Reading a nanobody interface with the HicA toxin

The surface covered by this nanobody is a patch of two helices, nearby loops and a little of a strand. It belongs to the target, HicA, the toxin of a toxin-antitoxin system from Actinomycetes. Every structure here is modelled, and every verdict on binding is a prediction drawn from such a model, with nothing measured.

The target sequence, which may be one domain of the protein: MDKDLRKVLEEAERQGFSVKRTRKGHYQVRNAENVVVAVFSGTASDHRSLRNGIAQLKRAGFIWR

The starting nanobody: EVQLLESGGGEVQPGGSLRLSCAASGFTFSSWNMSWYRQAPGKQREWVSIITDNGITVYAESVKGRFTISRDNAKNTLYLQMSSLRAEDTAVYYCARLRRGGDYRRPSSYDYWGQGTLVTVKP

Residues are numbered sequentially along each chain, without an antibody numbering scheme. Each variant makes one edit to the working design, meaning the best design so far.

Binder R100, in the CDR3 loop, only grazes target R14, Q15, G16 and A32. What does R100K do?

Result: The edit is predicted to boost binding and enters the working design. K100 still brushes target Q15, G16 and A32, but no longer R14. Less repulsion from that arginine might help, though such faint contacts do not settle the reason.

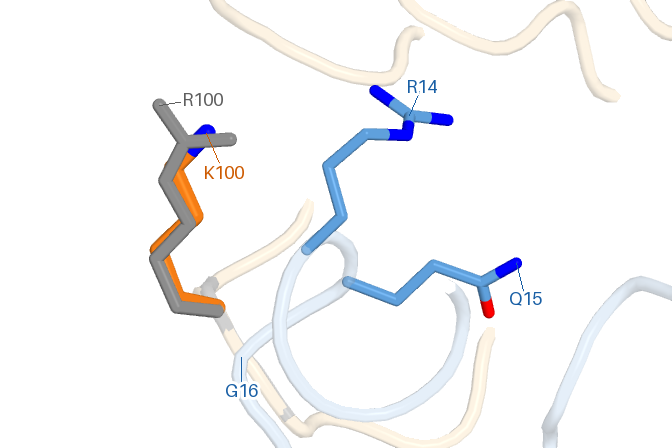
R100K is shown near target R14, Q15 and G16, with the old side chain gray, the new one orange and target residues blue. The close-ups each come from a single predicted structure, whose polar contacts are dashed; some don't hold up in repeat predictions, and the text doesn't count them.

Further along CDR3, binder R105 hydrogen-bonds to the backbone of target K58 and R59. What follows when R105G removes its side chain?

Result: The modelled interface deteriorates sharply, so R105 stays. Glycine makes no lasting contact with the target. The lost hydrogen bonds are the likely cause, perhaps compounded by a more flexible loop.

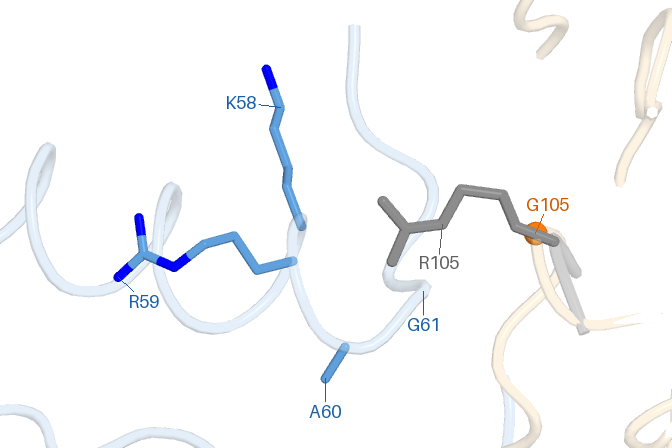
R105G is shown beside target K58, R59, A60 and G61.

In CDR2, binder D53 forms a salt bridge with target R14. How does D53E, with the same charge on a longer side chain, compare?

Result: This variant is a poorer predicted binder. E53 rests against target R14 without forming the bridge, suggesting that the extra carbon places the acid less favorably.

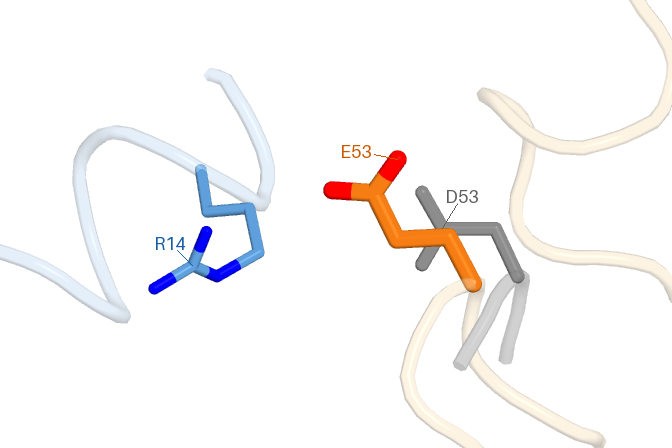
D53E is shown with target R14.

Binder I50, also in CDR2, lies against target I63. What happens with another hydrophobic residue, in I50M?

Result: The variant is far less likely to bind, by the model. M50 still meets target I63, so the contacts alone do not explain the drop. Branched isoleucine may fit more snugly than long, flexible methionine.

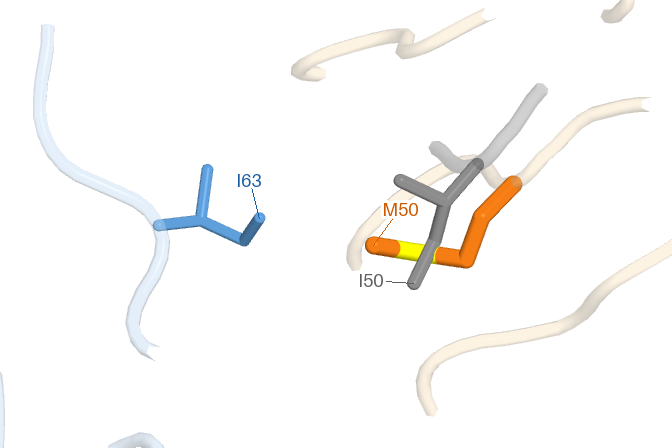
I50M is shown with target I63.

The working design still pairs binder D53 with target R14 in a salt bridge. What if D53L puts a nonpolar side chain of similar shape there?

Result: The edit is predicted to diminish binding. L53 makes only glancing contact with target R14, and the missing charge attraction probably accounts for the loss.

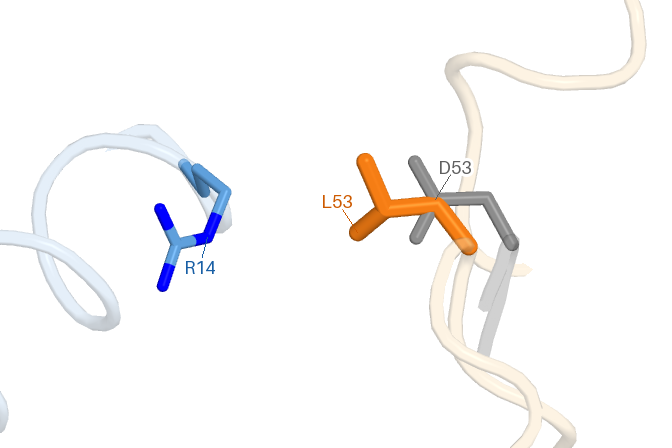
D53L is shown beside target R14.

An aromatic ring can stack against arginine. How does D53W fare in place of the binder aspartate that bridges to target R14?

Result: It gives a much poorer predicted binder. W53 does lie against target R14, and binder K100 settles against target G16, but the salt bridge disappears, as does the hydrogen bond from binder N54 to R14. The added packing apparently cannot replace what aspartate provides.

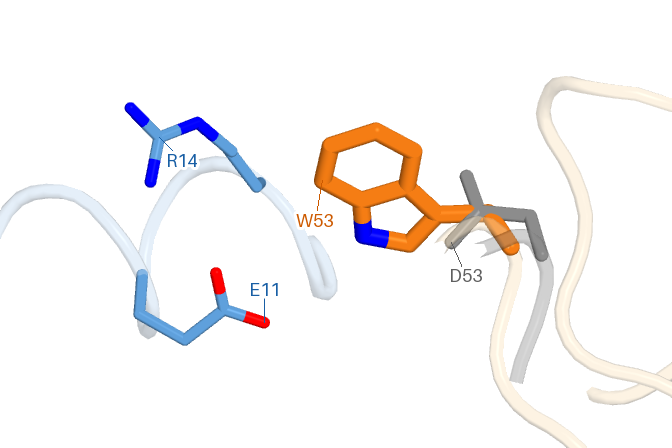
D53W is shown with target E11 and R14.

Back in CDR3, binder K100 lightly touches target Q15, G16 and A32. What comes of making it shorter and neutral with K100N?

Result: The modelled interface deteriorates greatly, and lysine stays. N100 keeps the same faint contacts, while binder D103 loses its packing against target A60. Position 100 may therefore act indirectly, through the shape of the loop.

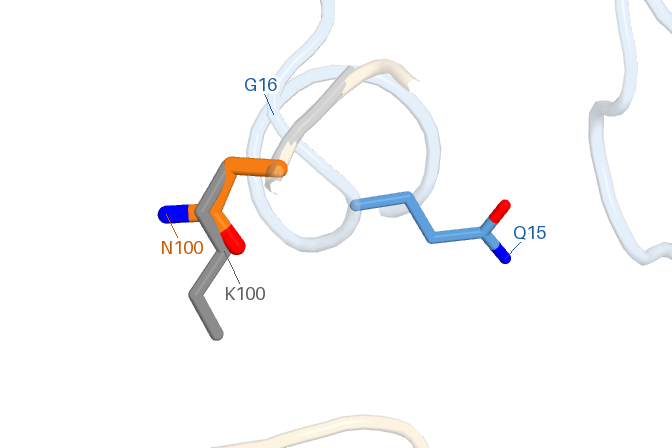
K100N is shown near target Q15 and G16.

Binder N33, in CDR1, has no consistent contact with the target. What does a large aromatic side chain do here, in N33F?

Result: The modelled interface improves, and the working design becomes R100K+N33F. F33 packs against target Q15 and I63, and binder V58 now reaches I63 too. The ring probably fills out a hydrophobic cluster around that isoleucine, outweighing the accompanying loss of the hydrogen bond from binder N54 to target R14.

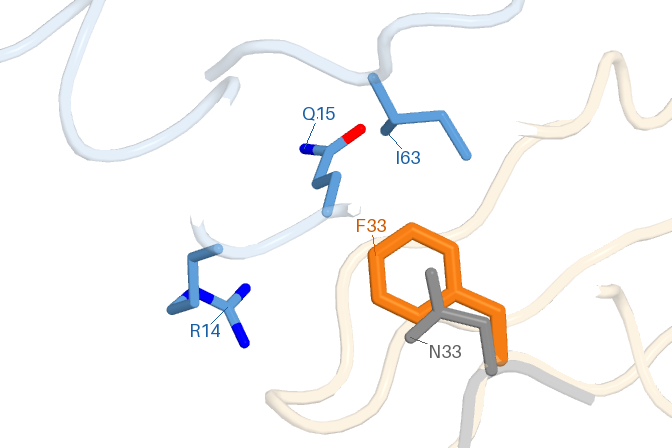
N33F is shown with target R14, Q15 and I63.

Binder T52, in CDR2, also sits against target I63. How does the interface respond to the larger, more hydrophobic side chain of T52I?

Result: By the model, this variant is much less likely to bind. I52 still contacts target I63, leaving no clear explanation. Space may be tight, or the threonine hydroxyl may help support CDR2.

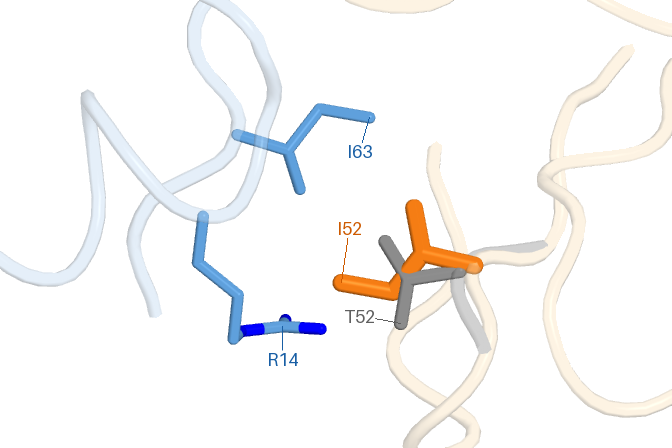
T52I is shown near target R14 and I63.

In CDR3, binder D103 rests on target A60 and G61. What happens when D103F offers these small residues a ring instead?

Result: The edit is predicted to diminish binding greatly. F103 keeps both contacts, but binder R105 loses its hydrogen bond to the backbone of target K58. The ring may disturb the neighboring stretch of loop.

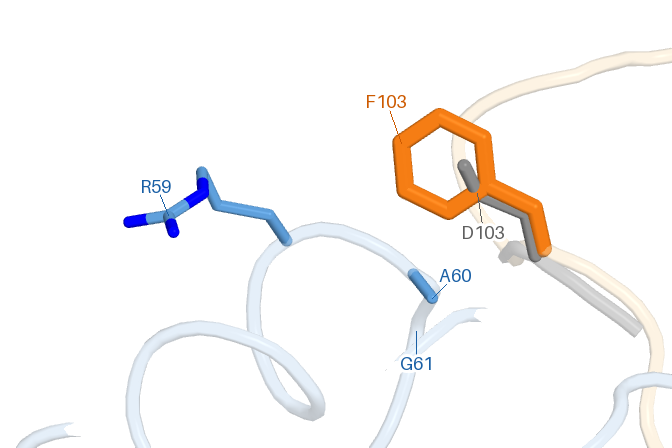
D103F is shown with target R59, A60 and G61.

What about D103V, which trades the same binder aspartate, lying on target A60 and G61, for a compact nonpolar residue?

Result: This too is a far poorer predicted binder. V103 merely skims target A60, and two hydrogen bonds to the target backbone are lost, from binder G101 to A32 and from binder R105 to K58. With both large and small nonpolar replacements costly, aspartate plausibly helps hold CDR3 in shape.

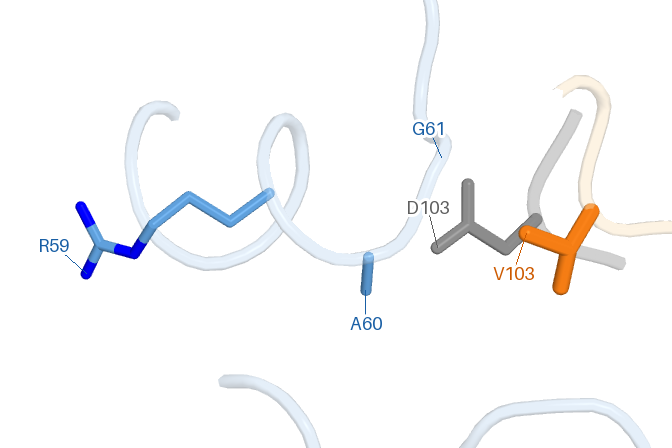
D103V is shown beside target R59, A60 and G61.

Next in CDR3, binder Y104 covers target G61 and I63. What is the effect of Y104L, which is hydrophobic but has no ring?

Result: The variant is far less likely to bind, by the model. No reliable pose emerges, so its contacts cannot be described, and blaming the missing ring is tentative.

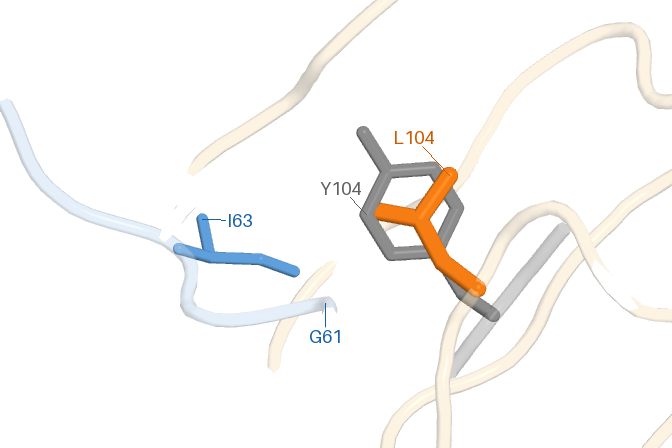
Y104L is shown with target G61 and I63.

With F33 in the binder, its D53 still forms the salt bridge to target R14. What does removing that side chain with D53G do?

Result: The modelled interface deteriorates markedly. G53 has no stable target contact, and binder R105 loses its hydrogen bond to the backbone of target K58. An effect on another loop suggests that the bridge helps position the whole nanobody.

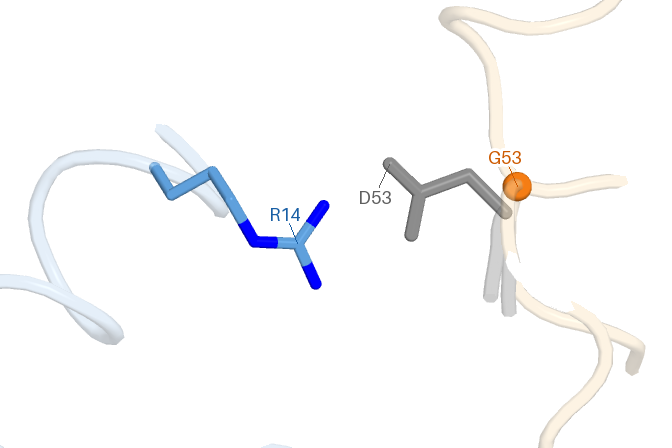
D53G is shown near target R14.

Binder Y104 remains against target G61 and I63. What changes when Y104F takes away only its hydroxyl?

Result: Predicted binding is essentially unchanged, and the working design keeps tyrosine. F104 covers the same two target residues, which suggests that the ring does most of the work.

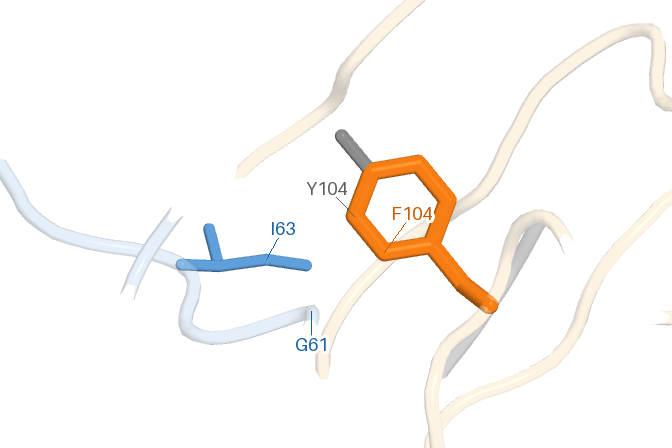
Y104F is shown beside target G61 and I63.

An edit can behave differently once its surroundings change. How does D53E fare now that the binder carries F33, again replacing the aspartate paired with target R14?

Result: It yields a much poorer predicted binder. This time E53 keeps the salt bridge, so the contacts do not account for the loss. Both glutamate variants hint that length matters as well as charge, and here the longer chain may bridge only under strain.

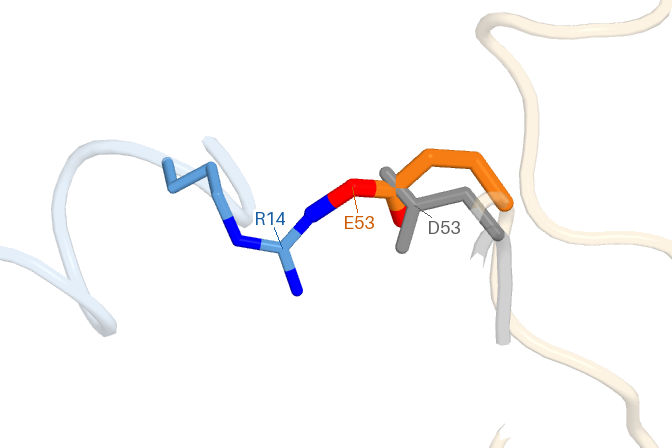
D53E is shown again with target R14.

Binder G102, in CDR3, only brushes target A60 and G61. What happens when G102L gives it a side chain?

Result: The variant is more likely to bind, by the model, and the working design becomes R100K+N33F+G102L. L102 packs against a different target loop, at A32 and E33. It probably buries extra surface on the alanine and the nonpolar stem of the glutamate.

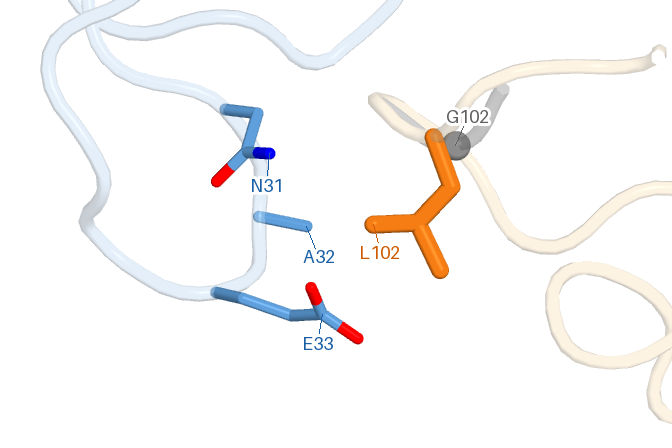
G102L is shown with target N31, A32 and E33.

The ring of binder Y104 still lies on target G61 and I63. How does the small polar side chain of Y104N compare?

Result: The edit is predicted to diminish binding, so tyrosine stays. N104 just grazes target G61 and loses I63, consistent with a need for a broad ring.

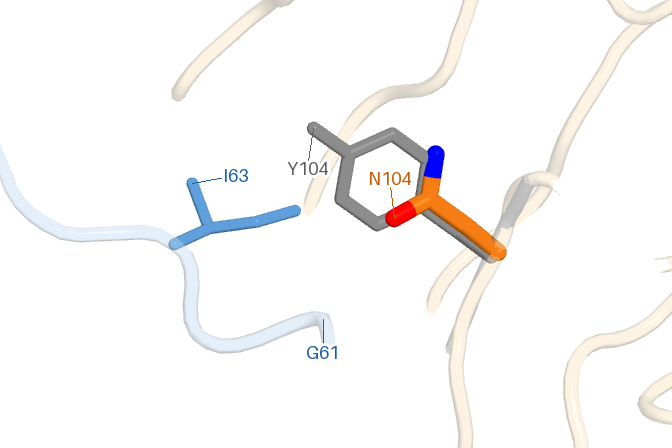
Y104N is shown near target G61 and I63.

The best design overall is R100K+N33F+G102L, a far better predicted binder than the starting nanobody, with a confidently modelled interface.

Its sequence: EVQLLESGGGEVQPGGSLRLSCAASGFTFSSWFMSWYRQAPGKQREWVSIITDNGITVYAESVKGRFTISRDNAKNTLYLQMSSLRAEDTAVYYCARLRKGLDYRRPSSYDYWGQGTLVTVKP

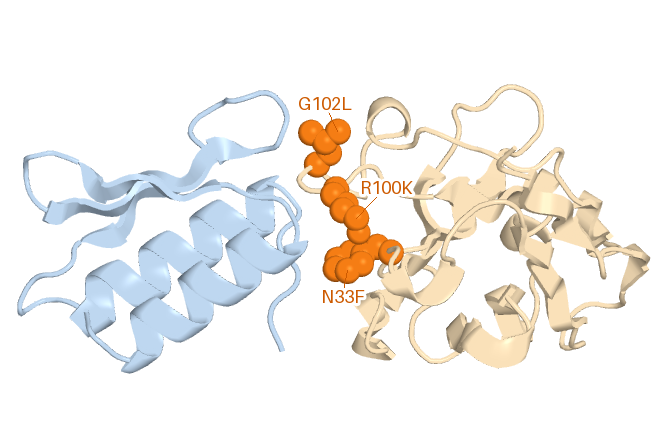
The whole final complex is shown with the target pale blue, the binder pale orange and the side chains changed by R100K+N33F+G102L as orange spheres.

The predictions favor a binder that surrounds target I63 with well-fitted side chains, here binder F33, I50, T52, I56, V58 and Y104. An aromatic ring suits position 33, where it also covers target Q15, and position 104, where tyrosine and phenylalanine serve about equally. Beside this cluster, target R14 is best matched by the short acid of binder D53.

Along the binder's CDR3, the predictions favor lysine at 100, leucine at 102 against target A32 and E33, and aspartate at 103 over target A60 and G61. Hydrogen bonds to the target backbone appear to secure this loop, from the backbone of binder G101 to Q15 and A32, and from binder R105 to K58 and R59.

The changes they disfavor in the binder are lengthening or neutralizing D53, making D103 nonpolar, removing the ring at 104 or the side chain at 105, and placing methionine at 50, isoleucine at 52 or asparagine at 100. Among these variants, added hydrophobic bulk helps predicted binding only where the old residue made little or no contact, so the predictions favor filling unused space while preserving the side chains already engaged.